# Side-chain substitutions in a minibinder against a Streptomyces DUF6197 protein

The target was a DUF6197 family protein from Streptomyces.

Target sequence: MTTVSPEQTASILTASADYIETHGWHQGSLRNPNGAVCAMGAITTIAPPDANRQTSAAERVALAALARYLDLKPEPGDTSPIAMNPGLLVSAWNDDAEDADQVITAMRHTAKDLLGGAQ

Starting minibinder sequence: MSEEELEARLEAIEKRAKSYQEAVKAGNESEDDRERSEEYIGALKIYIPIVKKRLKEVREANQ

Predicted complex (target, then binder):
């Protein structure tokens, strides 16, 4: 089965928030030399790749869920498919955030929303 | 979009592409981090020419 469940997605986002809280928050790239990560870097770390597509799908679904919860949109009038890429949207949002708490809270609230909708 | 909005967008995405490229060149990332960074850089490299074309069209329309 290649379907990614809301529970798996919520688990990834919760662990990603915990990872940022523990290791530090970073902007401008996935990870700095001290091990701090941006939102995408945390998700990439928590949903570690193996050779199969299921791991890759889990990362993509988590990024998309976060982007959807935050209502991240391309600029008005931008219809290019690349502008809808969840990694682009989340990374831009991360680098515009004021502090780590904005990112950590968003991930935890997205996870709660995913689990609450399952009830 | 206005000329100013497109200029700001282009500057932002070029800065982010450069920042990610510098992190990759530094060589401190794991293989997974590097692959993900390269994918993101690739997406930015597709997007940058699109924004540049739009900016050129707006500037010419304003002549």
């Amino acid at each position: 089965m290649t379907t990614v469940s809301p529970e798996q997605t919520a688990s990834i986002l919760t662990a990603s928030a915990d990872y940022i809280e523990t290791h530090g928050w970073h902007q401008g790239s996935l990870r700095n030399p001290n091990g701090a990560v941006c939102a995408m870097g945390a998700i990439t770390t928590i949903a570690p790749p193996d050779a199969n597509r299921q791991t890759s799908a889990a990362e993509r679904v988590a990024l998309a869920a976060l982007a959807r919860y935050l209502d991240l949109k391309p600029e008005p009038g931008d219809t290019s498919p690349i502008a809808m890429n969840p990694g682009l949207l989340v990374s831009a949002w991360n680098d515009d955030a004021e502090d780590a708490d904005q990112v950590i809270t968003a991930m935890r609230h997205t996870a709660k929303d995913l689990l609450g909708g399952a009830q | 979009m206005s000329e100013e909005e497109l200029e700001a967008r282009l500057e932002a995405i070029e800065k982010r592409a450069k920042s990610y490229q510098e992190a990759v060149k530094a060589g401190n990332e794991s293989e997974d981090d590097r692959e993900r960074s390269e994918e993101y850089i690739g997406a930015l490299k597709i997007y940058i020419p699109i924004v540049k074309k739009r900016l050129k069209e707006v500037r010419e329309a304003n002549q």

All structures and binding outcomes below were predicted by computation rather than measured.

## Trial 1: A43T

Ala43, in the binder's second helix, lay against target Ile82 and Leu88. The predicted affinity of the A43T variant came out about even with that of the starting design, which remained the running best. Threonine kept the Ile82 contact and met target Asn85, while binder Tyr47 picked up Leu88. The site apparently had room for a slightly larger side chain but offered no reward for it.

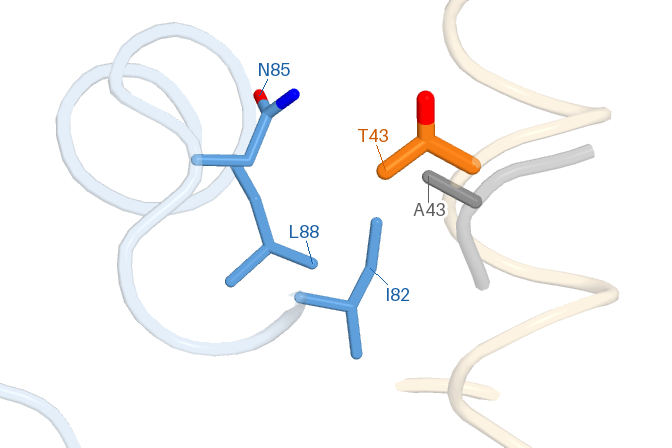
A43T is shown with the old side chain in gray, the new one in orange, and target Ile82, Asn85 and Leu88 in blue. Dashes in these pictures mark polar contacts in a single prediction; the discussion ignores those that don't recur across predictions.

## Trial 2: S37K/R54L

Both substitutions fell in helix 2, where Ser37 grazed target Leu30 and Arg54 had no lasting partner on the target. The S37K/R54L change sharply decreased the binder's predicted affinity and was discarded. No reliable bound arrangement emerged, so there were no new contacts to explain the loss, and neither substitution could be blamed individually.

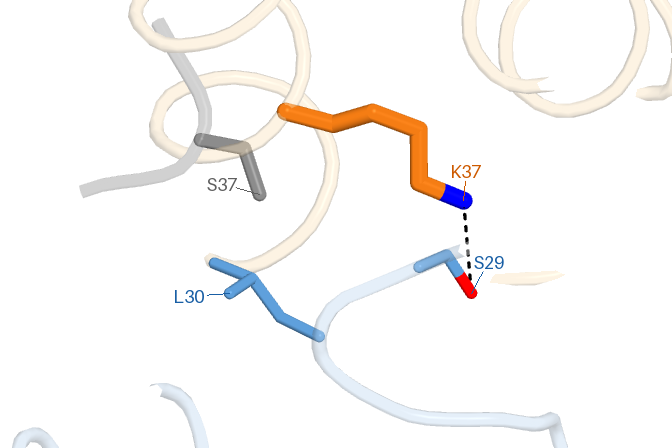
The S37K substitution is shown beside target Ser29 and Leu30.

## Trial 3: Y47R

Tyr47, in helix 2, hydrogen-bonded to target Asp78 and rested against that residue, Ile82 and Ala83. Y47R made for a better predicted binder and became the running best.

Arginine gave up those contacts to lie against target Glu75, and the binder shifted. In helix 1, Arg16 gained contact with target Asp95 and a salt bridge to Asp96, while binder Tyr20 gained a hydrogen bond to Asp95. Some packing against target Leu30, Met40 and Ala92 was lost. A positive charge probably suited the acidic loop carrying Glu75 and Asp78, although the benefit may also have come from the repositioning.

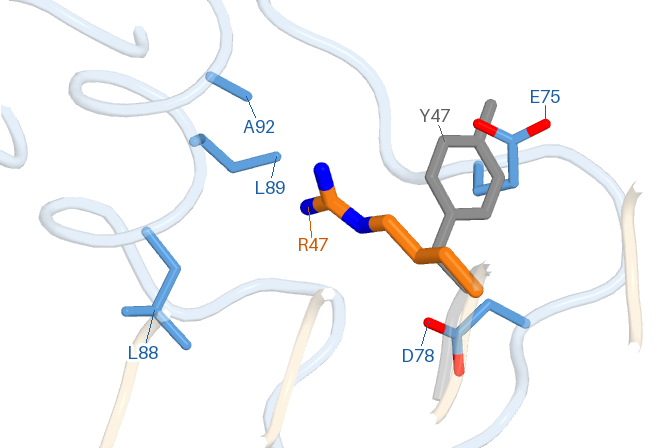
Y47R is shown near target Glu75, Asp78 and Leu88, with the earlier binder superimposed on the new pose.

## Trial 4: Y20E/D32S

Tyr20, in helix 1, touched target Gly28 and Ser29 and hydrogen-bonded to Asp95, whereas Asp32, in helix 2, made no consistent contact. In the prediction, the Y20E/D32S mutant looked like a long step backward, and it was dropped. It could not be placed on the target with confidence. Replacing a hydrogen-bond donor near Asp95 with a carboxylate could have caused repulsion, but the effect of D32S was not separated out.

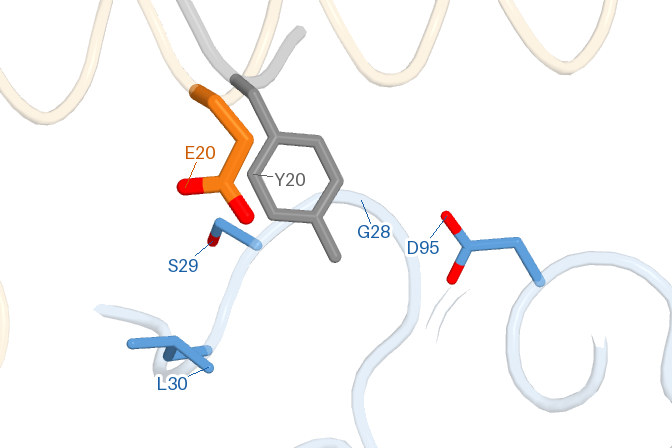
Y20E is shown with target Gly28, Ser29, Leu30 and Asp95.

## Trial 5: R54G

In the running best, Arg54 of helix 2 now formed a salt bridge with target Glu75 and leaned on Pro76. R54G was predicted to render the binder less potent at binding, and arginine stayed. Glycine made no stable contact. Binder Arg36 also lost its hydrogen bond to the backbone of target Gln54, and binder Ile46 parted from target Ser80. Loss of the charge pair was a likely cause, perhaps compounded by glycine's tendency to loosen a helix.

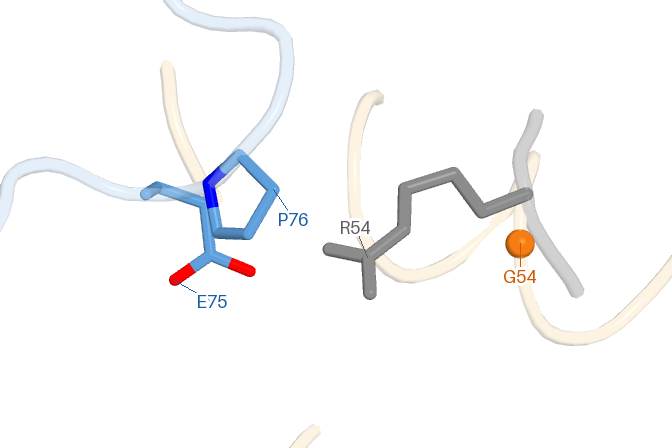
R54G is shown alongside target Glu75 and Pro76.

## Trial 6: I13M/D33S

Ile13, in helix 1, only brushed target Glu75, while Asp33, in helix 2, touched target Leu30 and formed a salt bridge with Arg31. The computed affinity of I13M/D33S came out behind the running best, and neither substitution was kept.

Methionine remained marginal, and serine lost the salt bridge and scarcely reached Leu30. Elsewhere, hydrogen bonds were both gained and lost, and binder Ala43 left target Ile82. The missing charge pair may have mattered, though the paired substitutions left the cause uncertain.

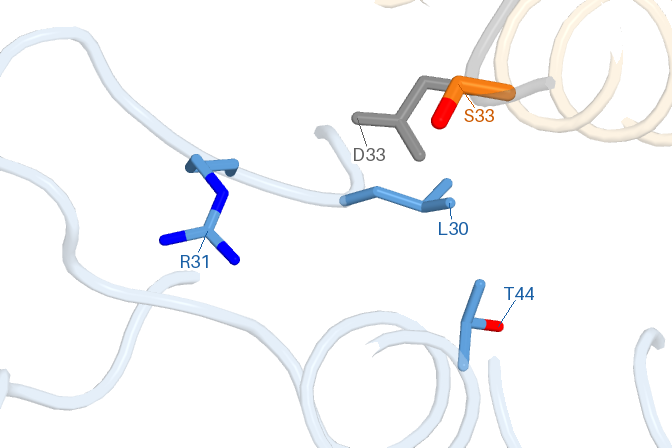
D33S is shown with target Leu30, Arg31 and Thr44.

## Trial 7: R36M

From helix 2, Arg36 contacted target Leu30 and Thr44, hydrogen-bonded to Thr44 and the Gln54 backbone, and formed a salt bridge with Glu59. The R36M change lowered the modeled affinity and was set aside. Methionine still lay against Leu30 and Thr44 and added target Met40, but it made none of the polar interactions. This suggested that the site valued arginine's charged, hydrogen-bonding tip above extra nonpolar contact.

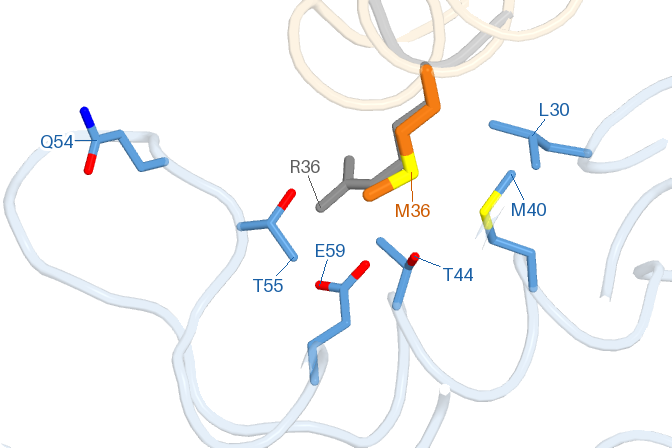
R36M is shown among target Leu30, Met40, Thr44, Gln54 and Glu59.

## Trial 8: S19Y

Ser19, in helix 1, sat against target Gly28 and hydrogen-bonded to its backbone. S19Y made for a far worse predicted binder and was rejected. No dependable complex was obtained. Glycine lets a partner approach the main chain closely, so the gap that held a serine was plausibly too narrow for an aromatic ring.

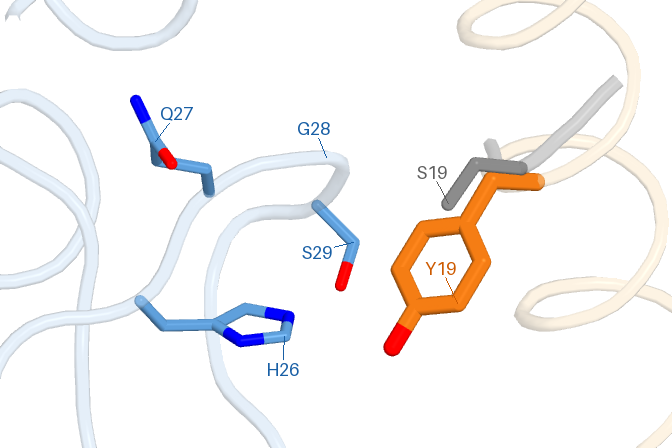
S19Y is shown beside target His26, Gln27, Gly28 and Ser29.

## Trial 9: A43R

Ala43 of helix 2 rested its methyl group on target Ile82. The A43R mutant looked like a major setback for predicted binding, and alanine was retained. The variant had no trustworthy placement on the target. Since threonine had been tolerated earlier, the likely difficulty was fitting a long, charged side chain against a largely nonpolar patch.

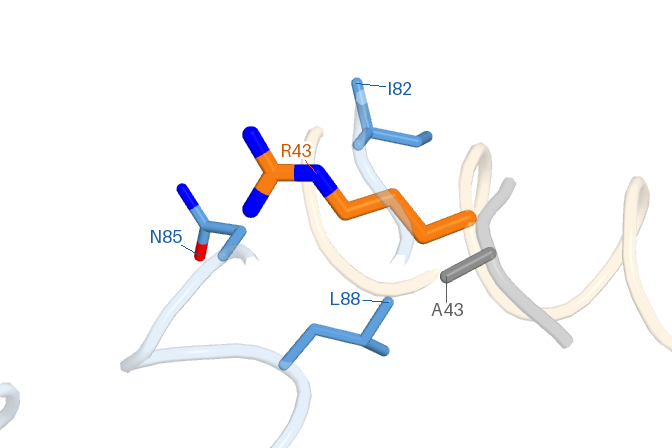
A43R is shown with target Ile82, Asn85 and Leu88.

## Trial 10: R9Y

Arg9, in helix 1, formed a salt bridge with target Glu75. R9Y was predicted to leave the binder far less potent at binding than the running best, and it was not adopted. Its bound position was too uncertain to interpret. Neutral tyrosine could not have replaced the charge pair, which may have been an important anchor for this helix.

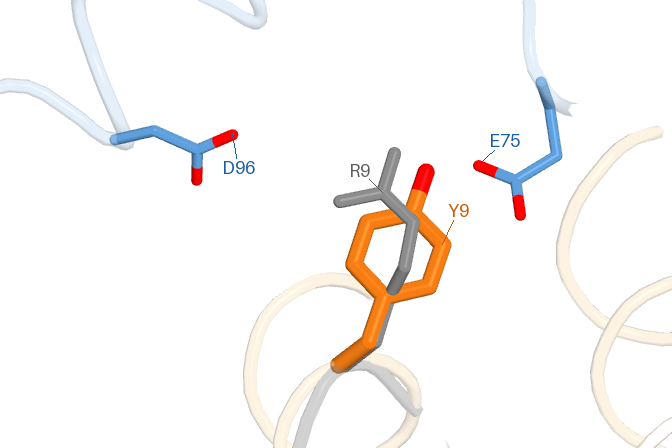
R9Y is shown near target Glu75 and Asp96, with the variant overlaid on the earlier design's pose.

## Trial 11: I46E

Ile46, in helix 2, lay across target Ser80 and Ile82. Set against the running best, the expected affinity of I46E fell behind, so isoleucine stayed. Glutamate hydrogen-bonded to Ser80 but lost the packing against both residues. The new bond probably did not repay the lost nonpolar contact and the cost of drawing a carboxylate partly out of water.

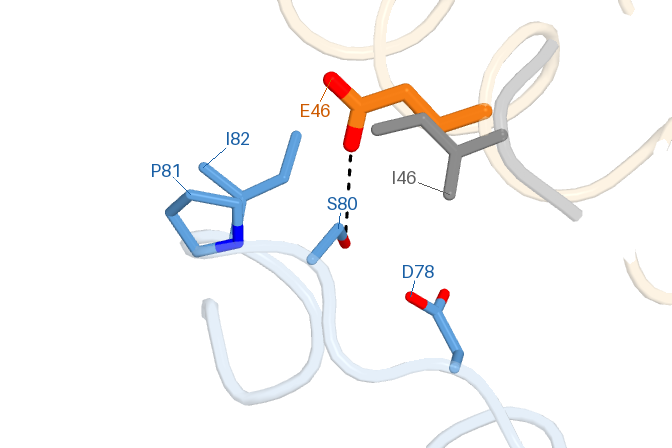
I46E is shown next to target Asp78, Ser80, Pro81 and Ile82.

## Trial 12: S19A/R54Q

Ser19 of helix 1 hydrogen-bonded to the backbone of target Gly28, and Arg54 of helix 2 paired with target Glu75 and touched Pro76. The S19A/R54Q change decreased predicted affinity and was not carried forward.

Alanine still touched Gly28, without the hydrogen bond. Glutamine exchanged the salt bridge for a hydrogen bond to the Pro76 backbone, and binder Ala43 lost contact with target Ile82. The result agreed with R54G in suggesting a role for charge at position 54, although S19A could have contributed.

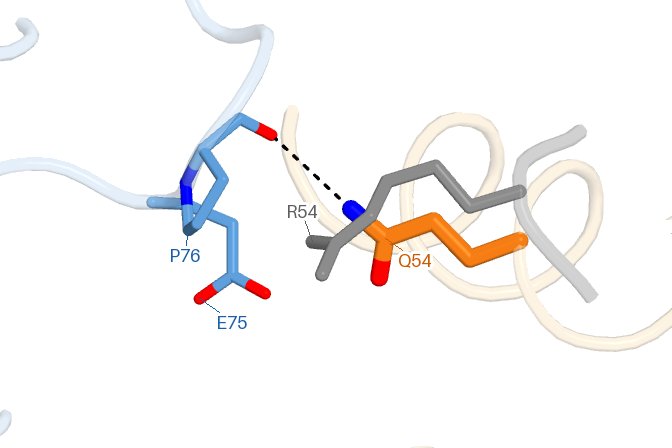
R54Q is shown with target Glu75 and Pro76.

## Trial 13: R47E

Arg47, in helix 2, rested against target Glu75. R47E made for a worse binder in the model, and the running best stood. Glutamate placed its negative charge close to target Asp78, and along the same helix Ile46, Ile50 and Val51 lost their respective contacts with target Ser80, Gly77 and Glu75. Repulsion from the acidic loop probably outweighed the contacts gained elsewhere with target Arg31 and Ala92.

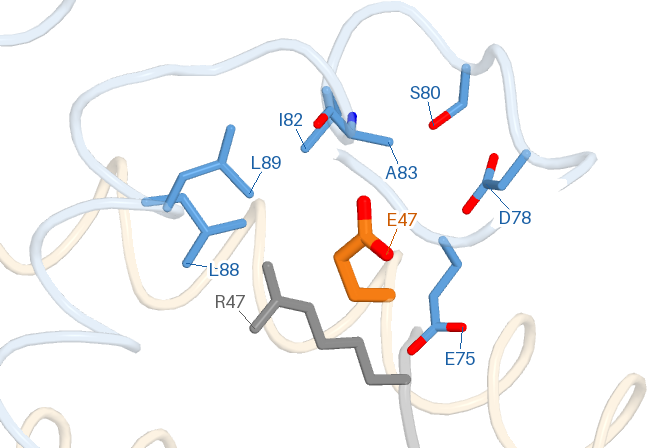
R47E is shown amid target Glu75, Asp78, Ser80 and Ile82.

## Trial 14: S37K

Ser37 of helix 2, which made only glancing contact with target Leu30, was this time replaced alone. The S37K mutant looked like an improvement in predicted binding and became the running best, with Y47R retained.

Lysine also merely grazed Leu30, but the binder shifted. Its Lys15 gained a hydrogen bond to the backbone of target Gln27, and its Lys15 and Arg16 both settled against target Gly28. Arg16 lost its interactions with target Asp95 and Asp96, and binder Ser19 lost its hydrogen bond. Lysine's own contacts did not explain the gain. The result cast suspicion on R54L in trial 2, although that design had lacked Arg47.

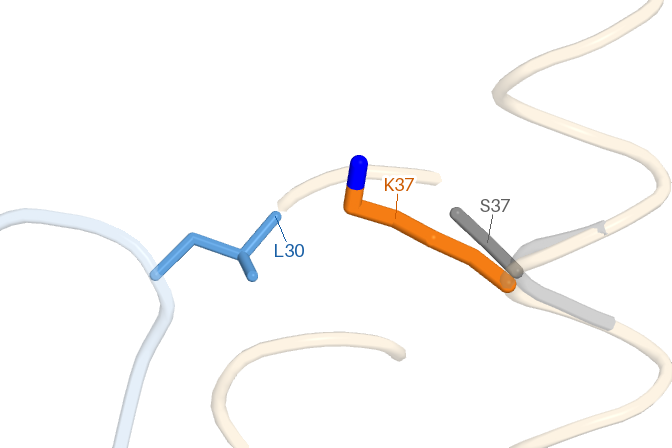
S37K is shown near target Leu30, with the earlier binder superimposed on the new pose.

## Trial 15: N28Y/D33E

Asn28 lay in the loop between the binder's helices and Asp33 early in helix 2, and at this stage neither held a steady contact with the target. N28Y/D33E was predicted to render the binder far more potent at binding, and both substitutions entered the running best.

Tyr28 found no regular partner, but Glu33 reached target Gln54. Binder Asp32 gained contacts with target Arg53 and Thr55, and binder Arg16 returned to target Asp95. Glutamate's extra methylene may have helped engage the loop around Gln54, or tyrosine may have altered the binder's own loop. Neither was tested alone, so the credit belonged to the pair.

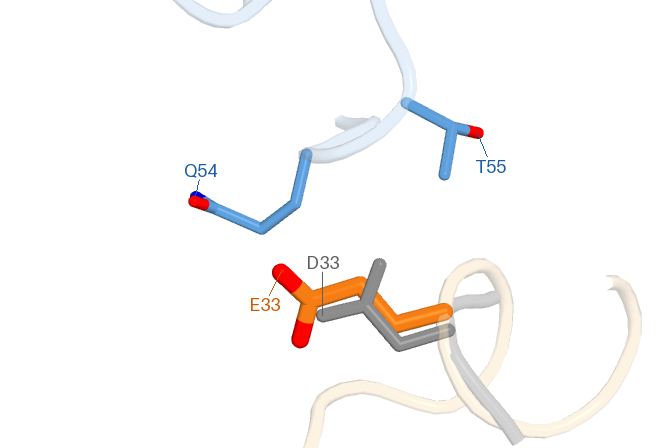
D33E is shown beside target Gln54 and Thr55.

## Trial 16: R47W

Arg47 of helix 2 now lay against target Glu75 and Asp78 and formed a salt bridge with the latter. The predicted affinity of R47W came out far behind the running best, and arginine was kept. No convincing bound structure was found. Tryptophan removed the positive charge and added a rigid ring system, larger than the tyrosine once accommodated here, so both charge and shape may have counted against it.

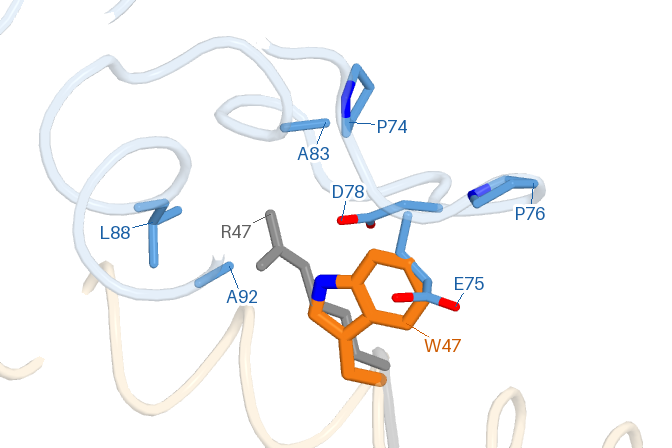
R47W is shown near target Glu75, Asp78, Ala83 and Leu88, with the variant overlaid on the earlier design's pose.

## The final design and the target's preferences

The best design overall came from trial 15. It carried N28Y/D33E/S37K/Y47R and was predicted to bind far better than the starting design, through a confidently modeled interface.

Final sequence: MSEEELEARLEAIEKRAKSYQEAVKAGYESEDERERKEEYIGALKIRIPIVKKRLKEVREANQ

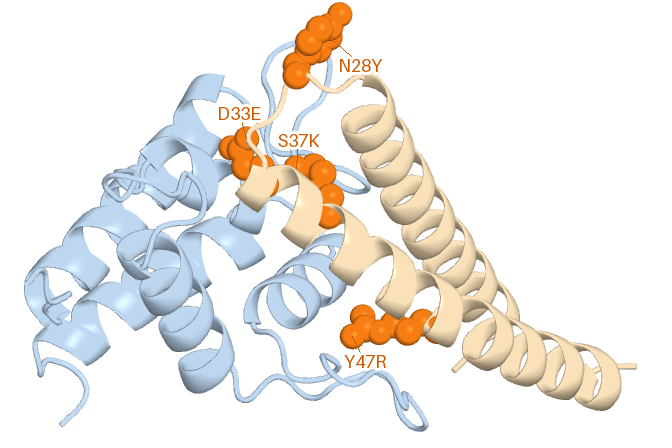
The final complex is shown with the target in pale blue, the binder in pale orange, and the side chains that differ from the start as orange spheres.

The predictions favored arginines facing the target's acidic residues. In the final model, binder Arg9 paired with target Glu75 and Asp96, Arg36 with Glu59, Arg47 with Asp78, and Arg54 with Glu75. Every variant that removed one of these arginines fared worse. Binder Arg16, never varied, paired with target Asp95.

Alongside these charges, the models favored close nonpolar packing. Binder Tyr40, Ala43 and Leu44 covered the patch around target Ile82 and Leu88, though only position 43 was varied, and it appeared to need a small side chain. Isoleucine suited binder position 46 better than glutamate, and a small serine suited position 19. Tyr20 and Asp32 seemed worth keeping, and Tyr28 and Glu33 worth adding, on evidence that applied to each only as a pair. Lys37 was also favored, apparently for an indirect effect.

The predictions argued against negative charge at binder positions 46 and 47, bulky side chains at 19 and 43, and aromatic rings in place of the arginines at 9 and 47.